Scientist: One methionine on a helix of this target is surrounded by side chains from two helices of our minibinder. The target is a cyclic nucleotide-gated potassium channel from Betaproteobacteria, possibly just one domain.

Target sequence: MSKIADLLDELDLFKDFAYPELEAIGRYLNFQDVPKGQTIFSEGDPGENMVILVEGRMSVFKGGESGHHLLSYEGRGRFIGEMALLDRERRSATCVAETDCQLMTLGHEGLERLATDYPVLAYRFMFCLARLLSRRLRKTSGMLVEYLAT

Starting binder: SEMDEALQIAAEIILKLLAKLEKLSIDEEVKKMAKELAKEVEKVGEIVKKGKLSKKERQEILIYFFKALAKIDSFVDRVEFEVKEKKKKKKKS

Co-folded model of the target and the binder:
């Protein structure tokens, strides 16, 4: 509990949360160690939970005509939100631990319990995710502008 | 209530994200999915606007908005991949 809250406290995603609030959120997350070299999930796997990389680095691959293509390296604070919304949401890429990684995951049941037990805290978490996505879209817009300028 | 106002704000924010995503995407499938999700979020937003939600209804809407944001994350990933791939091709040509 306190170890999970300590890890969350290091993430920019949770910068506006007091430590007791991080302890509460942490009760609904699952912690997972993934050793270097292991696959975190594969392209096409069911997207059953949201994943937060709290420590380490991972590589992201996508399959193509001539094999796997490295798309990016991701580090602490990376949020991967693919989760079954209706029927089946599949992972869009393969993620592999480049270093020993520490992950936290939130599944459907955990989300329901969080929203039930701490609805205001769940809302604030949701708002932080929305802010993160807004920042990512602004970055993507900048990449598109750069592409069009060349 | 305060939660109802927060849910209205959340719907507005999600709709803004979807509108921007639709504009940015060069993938017609992502545009279509963003439009479809926006229609759903608009309907949920109208339910919230009418008010008088039970606690259970508020929880269900909050969970739905979480799932909508999770889906938006996957759309953002696809758009980022699209832009990166096109930049690679342009530099090599």
């Amino acid at each position: 509990m306190s170890k999970i809250a300590d890890l969350l406290d290091e993430l920019d995603l949770f910068k506006d949360f007091a430590y007791p609030e991080l302890e509460a959120i942490g009760r609904y997350l699952n912690f997972q160690d993934v050793p270097k070299g292991q696959t975190i999930f594969s392209e096409g796997d069911p997207g059953e939970n949201m994943v937060i990389l709290v420590e380490g680095r991972m590589s992201v691959f996508k399959g193509g005509e001539s094999g796997h293509h490295l798309l990016s390296y991701e580090g602490r604070g990376r949020f991967i939100g693919e989760m079954a919304l209706l029927d089946r949401e599949r992972r869009s890429a393969t993620c592999v631990a480049e270093t020993d990684c520490q992950l936290m995951t939130l599944g459907h049941e955990g989300l329901e319990r969080l929203a039930t037990d701490y609805p205001v805290l769940a809302y604030r978490f949701m708002f932080c995710l929305a802010r993160l996505l807004s920042r990512r879209l602004r970055k993507t817009s900048g990449m598109l502008v750069e592409y069009l300028a060349t | 209530s305060e939660m109802d106002e927060a849910l209205q704000i959340a719907a507005e924010i999600i709709l803004k994200l979807l509108a921007k995503l639709e504009k940015l995407s060069i993938d017609e499938e992502v545009k279509k999915m963003a439009k479809e999700l926006a229609k759903e979020v608009e309907k949920v937003g109208e339910i919230v606007k009418k008010g008088k939600l039970s606690k259970k209804e508020r929880q269900e809407i909050l969970i739905y908005f979480f799932k909508a944001l999770a889906k938006i994350d996957s759309f953002v990933d696809r758009v980022e991949f699209e832009v990166k791939e096109k930049k690679k091709k342009k530099k090599k040509s």

Colleague: That is the target's Met126. The binder's third helix runs past it, with the first helix alongside. All structures and effects here are computed predictions judged at the interface, not measurements. Each round substitutes binder residues in the reference, our best design so far.

Scientist: How do alanine 70 to lysine and lysine 71 to arginine affect binding?

Colleague: Predicted strength falls sharply. On the third helix, Ala70 nestles against the target's Met50 and Gly81, whereas lysine only grazes its Glu82. Arg71 loses the target's Leu85. A long, charged chain probably fits poorly where alanine sits.

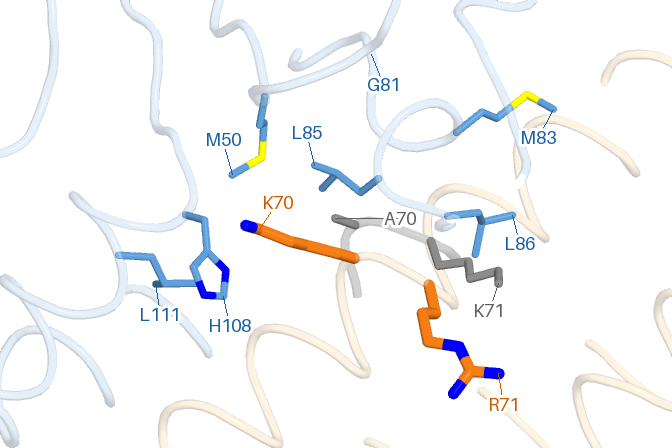
Alanine 70 to lysine and lysine 71 to arginine near target Met50, Gly81 and Leu85, with old side chains gray, new ones orange and target residues blue. Each close-up shows one of several predicted models, with close polar atoms joined by dashes; the text counts only contacts that most of the models share.

Scientist: How would you rate leucine 17 to proline, lysine 20 to arginine and phenylalanine 66 to tyrosine?

Colleague: Together they hurt predicted binding. Proline, a helix breaker, gives up most of Leu17's hold on the target's Leu133, Ser134 and Leu137. Arg20 approaches a like charge, target Arg138. Tyr66 keeps phenylalanine's hydrophobic pocket and adds hydrogen bonds to the target backbone, so the blame is unclear.

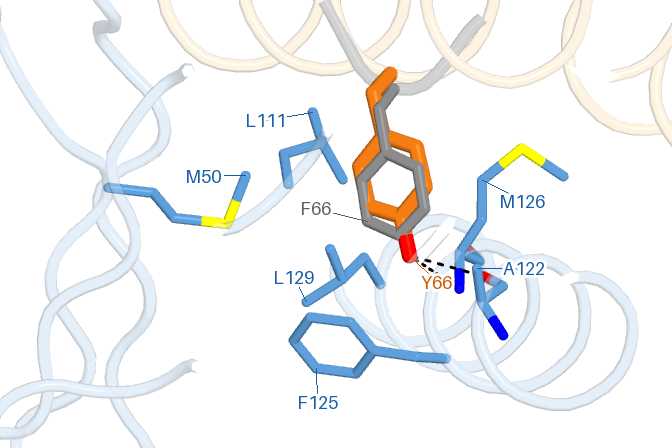
Phenylalanine 66 to tyrosine among target Met50, Leu111, Phe125 and Met126.

Scientist: Any penalty from leucine 62 to phenylalanine and lysine 86 to leucine?

Colleague: None; the prediction is a gain, and this becomes the reference. Phe62 keeps the target's Ala115, Ala122, Tyr123 and Met126, trading Pro119 for Leu111. Leu86 meets target Tyr147, as lysine does. The ring may fill its hydrophobic hollow better, though either substitution could be responsible.

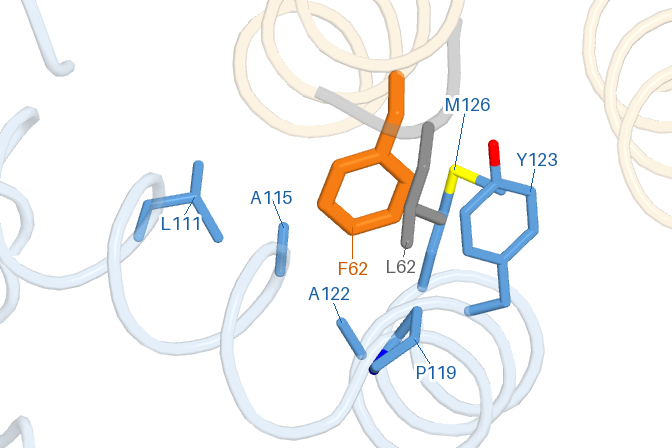
Leucine 62 to phenylalanine beside target Leu111, Tyr123 and Met126.

Scientist: Are isoleucine 72 to aspartate and valine 76 to asparagine an improvement?

Colleague: No, a large predicted step backward, with no reliable placement for the binder. Both original residues touch the target's Leu133, and Val76 also reaches Arg136 and Leu137. Burying these polar replacements against leucines is probably costly.

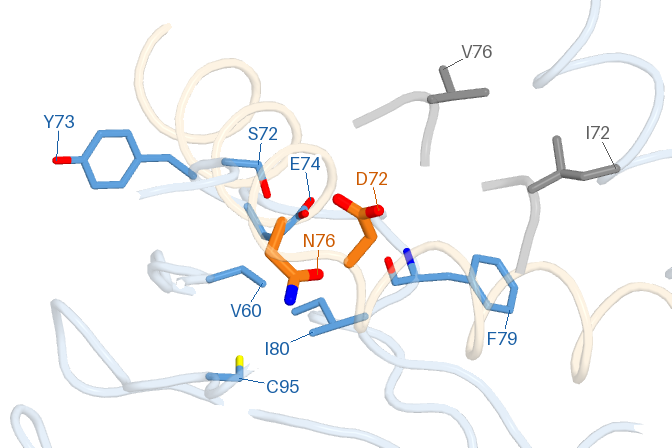
Isoleucine 72 to aspartate and valine 76 to asparagine, overlaid on the reference pose with target Tyr73, Phe79 and Ile80.

Scientist: With lysine 67 to alanine, aspartate 77 to serine and lysine 87 to isoleucine, do we lose affinity?

Colleague: No, predicted affinity holds, and the reference stays. Ala67 drops hydrogen bonds to the target's His108 and Ala84. Ser77 exchanges salt bridges to target Arg78 and Arg136 for hydrogen bonds to Glu74 and Arg136. Ile87 trades target Glu146 for Met143. Losses and gains may cancel.

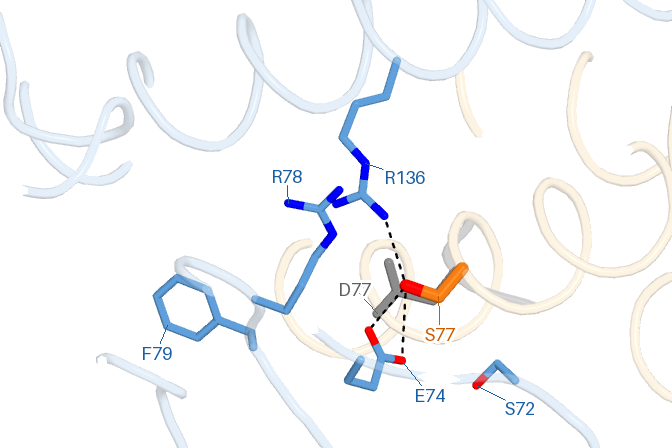
Aspartate 77 to serine near target Glu74, Arg78 and Arg136.

Scientist: What is the impact of leucine 17 to tryptophan, isoleucine 63 to phenylalanine and aspartate 73 to methionine?

Colleague: Modelled binding weakens greatly. Trp17 keeps leucine's partners and Phe63 adds the target's Ala115, while Met73 loses the salt bridge to target Arg136. Binder Ala10 also leaves target Met126, so the combined bulk may shift the helices.

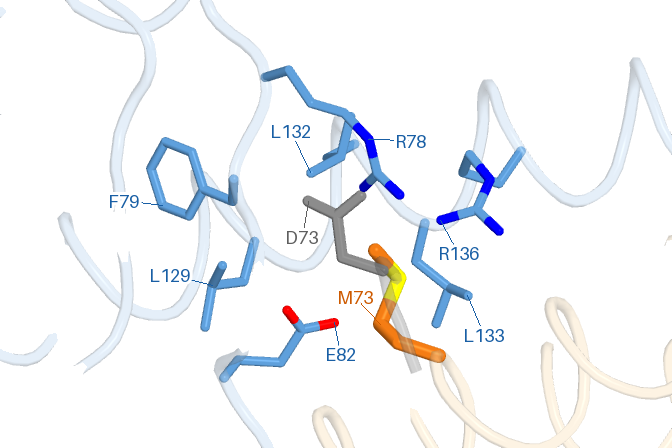
Aspartate 73 to methionine among target Phe79, Leu133 and Arg136.

Scientist: Do arginine 58 to phenylalanine, phenylalanine 62 to alanine and tyrosine 64 to asparagine help or hurt?

Colleague: They hurt the prediction badly, leaving the binding arrangement uncertain. Arg58 and Tyr64 have little contact to lose, so my suspect is the hole Ala62 would leave between the target's Leu111, Tyr123 and Met126.

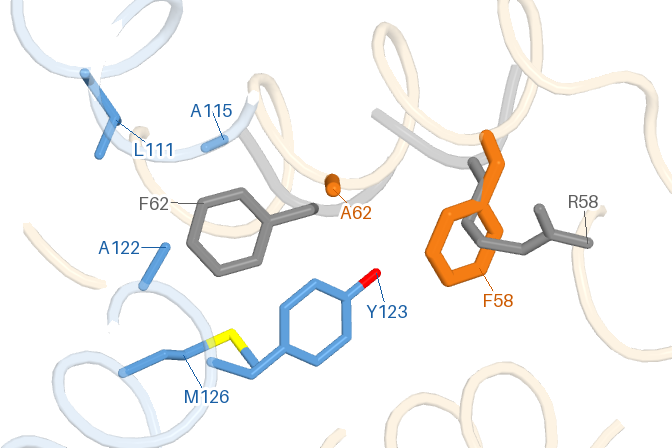
Phenylalanine 62 to alanine and arginine 58 to phenylalanine, overlaid on the reference pose near target Tyr123 and Met126.

Scientist: Is there a cost to leucine 24 to asparagine, phenylalanine 66 to tyrosine and glutamate 80 to aspartate?

Colleague: Yes, a heavy predicted penalty. Asn24 only brushes the target's Ser141, where leucine rests firmly. Tyr66 shifts away from target Phe125 and Met126. Asp80 hydrogen-bonds to target Thr140 but loses the salt bridges to Arg78 and Arg136, perhaps for lack of reach.

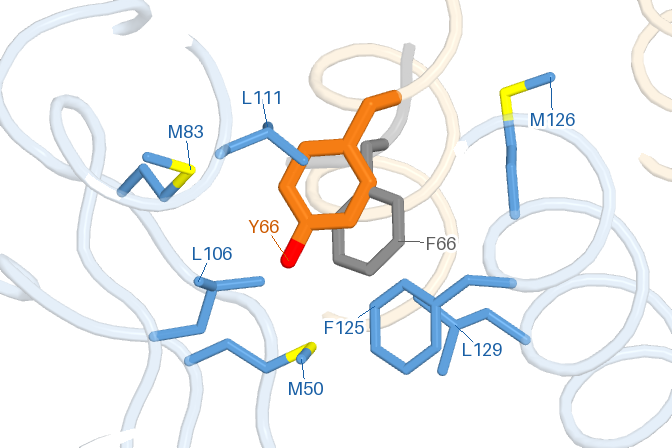
Phenylalanine 66 to tyrosine near target Met50, Phe125 and Met126.

Scientist: Do phenylalanine 66 to tyrosine, aspartate 73 to valine and arginine 78 to leucine beat the reference?

Colleague: No, predicted binding slips back. Tyr66 loses the target's Met50, Leu106 and Met126. Val73 trades the salt bridge to target Arg136 for nonpolar contacts, and binder residue 78 moves from target Leu71 to Leu86 and Arg91. Tyrosine's hydroxyl may suit this oily pocket poorly, but it is never tested alone.

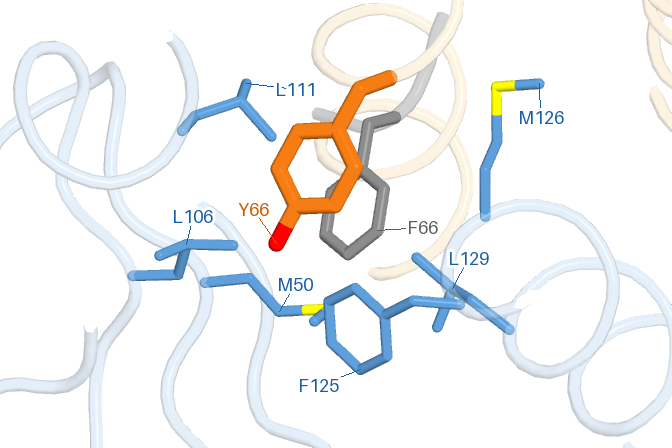
Phenylalanine 66 to tyrosine beside target Leu106, Leu111 and Phe125.

Scientist: Does affinity drop with alanine 10 to phenylalanine, isoleucine 63 to alanine and valine 79 to proline?

Colleague: Yes, predicted affinity plunges, and no trustworthy complex emerges. A ring could clash where Ala10 meets the target's Met126 and Phe127. Ala63 would offer target Leu111 and Glu112 less surface, and proline could kink the third helix near target Thr140.

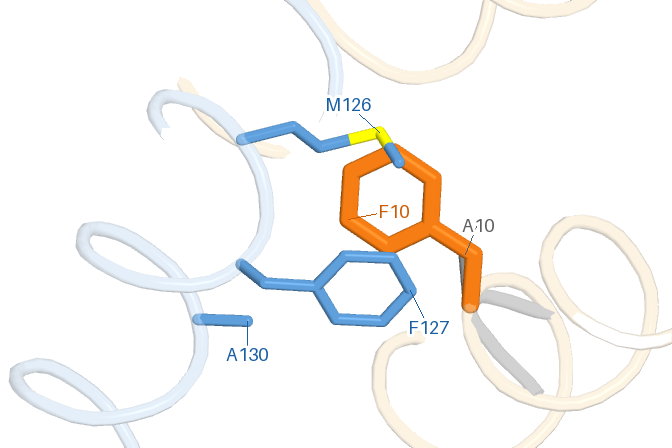
Alanine 10 to phenylalanine, overlaid on the reference pose near target Met126, Phe127 and Ala130.

Scientist: What do methionine 3 to phenylalanine and glutamate 29 to lysine do?

Colleague: Computed strength is essentially unaffected, so neither is kept. Phe3, at the first helix's tip, adds the target's Val120 to Pro119 and Tyr123. Lys29, on the second helix, loses a salt bridge to target Lys62. These may be forgiving edge positions.

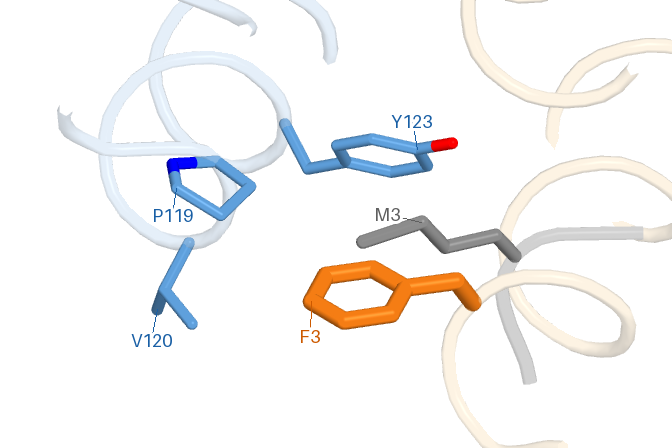
Methionine 3 to phenylalanine beside target Pro119, Val120 and Tyr123.

Scientist: How do you rate glutamine 59 to tyrosine, leucine 69 to lysine and aspartate 77 to serine?

Colleague: They hurt severely in the prediction, which cannot settle on a bound position. Ser77 is tolerated in an earlier combination, so I suspect the others. Lys69 would bury a charge among the target's Met126, Leu129, Ala130 and Leu133. Tyr59 may break glutamine's hydrogen bonds to target Glu112 and Thr116.

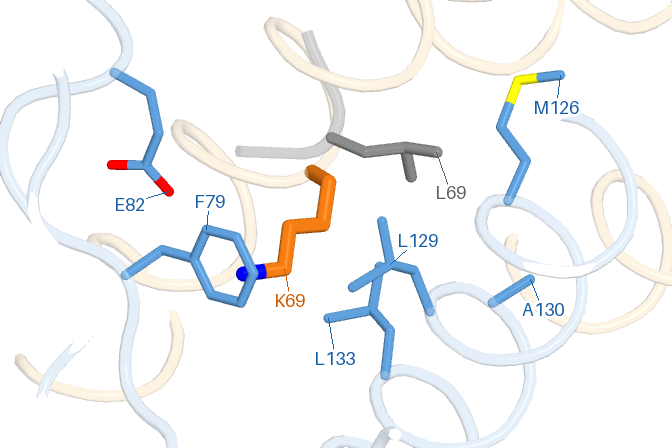
Leucine 69 to lysine among target Met126, Leu129, Ala130 and Leu133.

Scientist: Any penalty from glutamine 59 to lysine, aspartate 73 to alanine and valine 76 to threonine?

Colleague: None; predicted binding improves, making this the reference. Lys59 forms a salt bridge with the target's Glu112 and still hydrogen-bonds to Thr116. Ala73 gives up target Arg136 and Phe79 but keeps Leu133. Thr76, shaped like valine, retains target Arg136 and Leu137. Binder Ser74 gains a hydrogen bond to target Gly81's backbone, perhaps because alanine makes room. The credit cannot be divided.

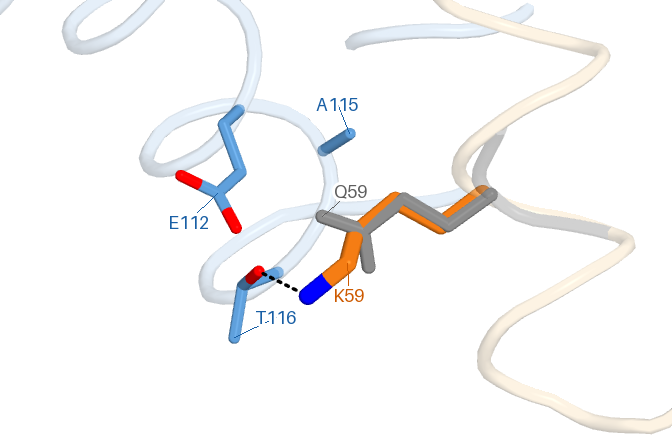
Glutamine 59 to lysine near target Glu112, Ala115 and Thr116.

Scientist: Are isoleucine 63 to valine and lysine 87 to isoleucine an advance?

Colleague: No, they are predicted to be on par, and the reference stands. Val63 keeps the target's Leu111 and Glu112 but loses His108. Ile87 again swaps target Glu146 for Met143. Binder Lys59's salt bridge disappears too, so it may not be essential.

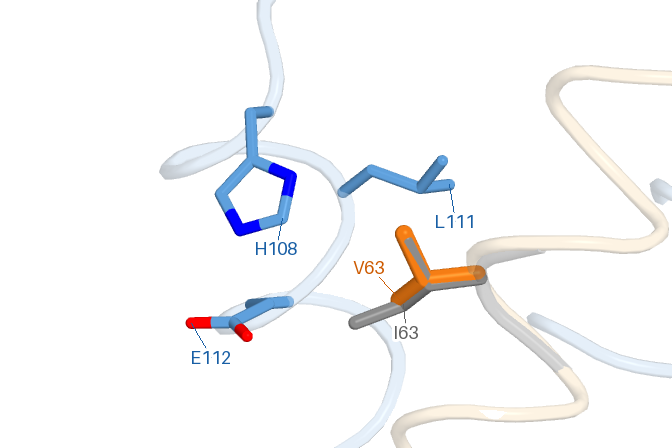
Isoleucine 63 to valine beside target His108, Leu111 and Glu112.

Scientist: Do phenylalanine 66 to isoleucine and arginine 78 to glutamine cost affinity?

Colleague: Yes, predicted affinity falls. Ile66 keeps the target's Leu111, Phe125 and Met126 but misses Met50, Phe79 and Leu106, suggesting an underfilled pocket. Gln78 loses arginine's contact with target Leu71 and its hydrogen bond to Ser92.

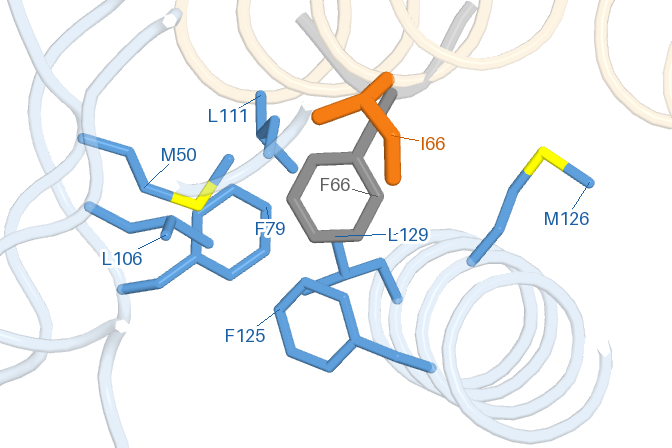
Phenylalanine 66 to isoleucine among target Met50, Phe79, Leu106 and Phe125.

Scientist: Which design comes out best overall?

Colleague: The one carrying Lys59, Phe62, Ala73, Thr76 and Leu86. Its interface is confidently modelled, and it is predicted to bind better than the start.

Final binder: SEMDEALQIAAEIILKLLAKLEKLSIDEEVKKMAKELAKEVEKVGEIVKKGKLSKKERKEIFIYFFKALAKIASFTDRVEFEVKELKKKKKKS

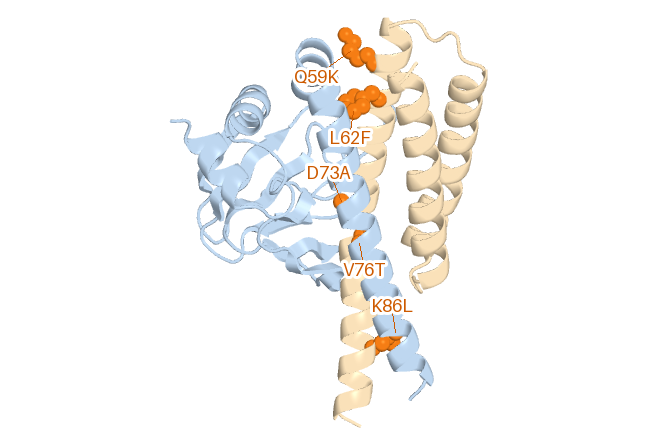
The final complex, with target pale blue, binder pale orange and side chains that differ from the start as orange spheres.

Scientist: What does this target want from a binder?

Colleague: The predictions favor a closely fitted hydrophobic core, though every round combines substitutions, so single-position lessons are inferences. Binder Phe62 and Phe66 fill the space around the target's Leu111 and Met126. Leu17, Leu69 and Ile72 cover its helix from Met126 to Leu137. Small residues suit binder positions 10, 70 and 73, and valine or threonine suits 76.

At the rim, they favor binder Lys59 near target Glu112, Glu80 reaching the target's Arg78 and Arg136, and leucine at binder position 86 against target Tyr147. Binder positions 3, 29, 67, 77 and 87 seem more flexible. Avoid charges among the target's leucines, bulk where alanine fits, prolines within helices, shrinking either core phenylalanine, and tyrosine at 66.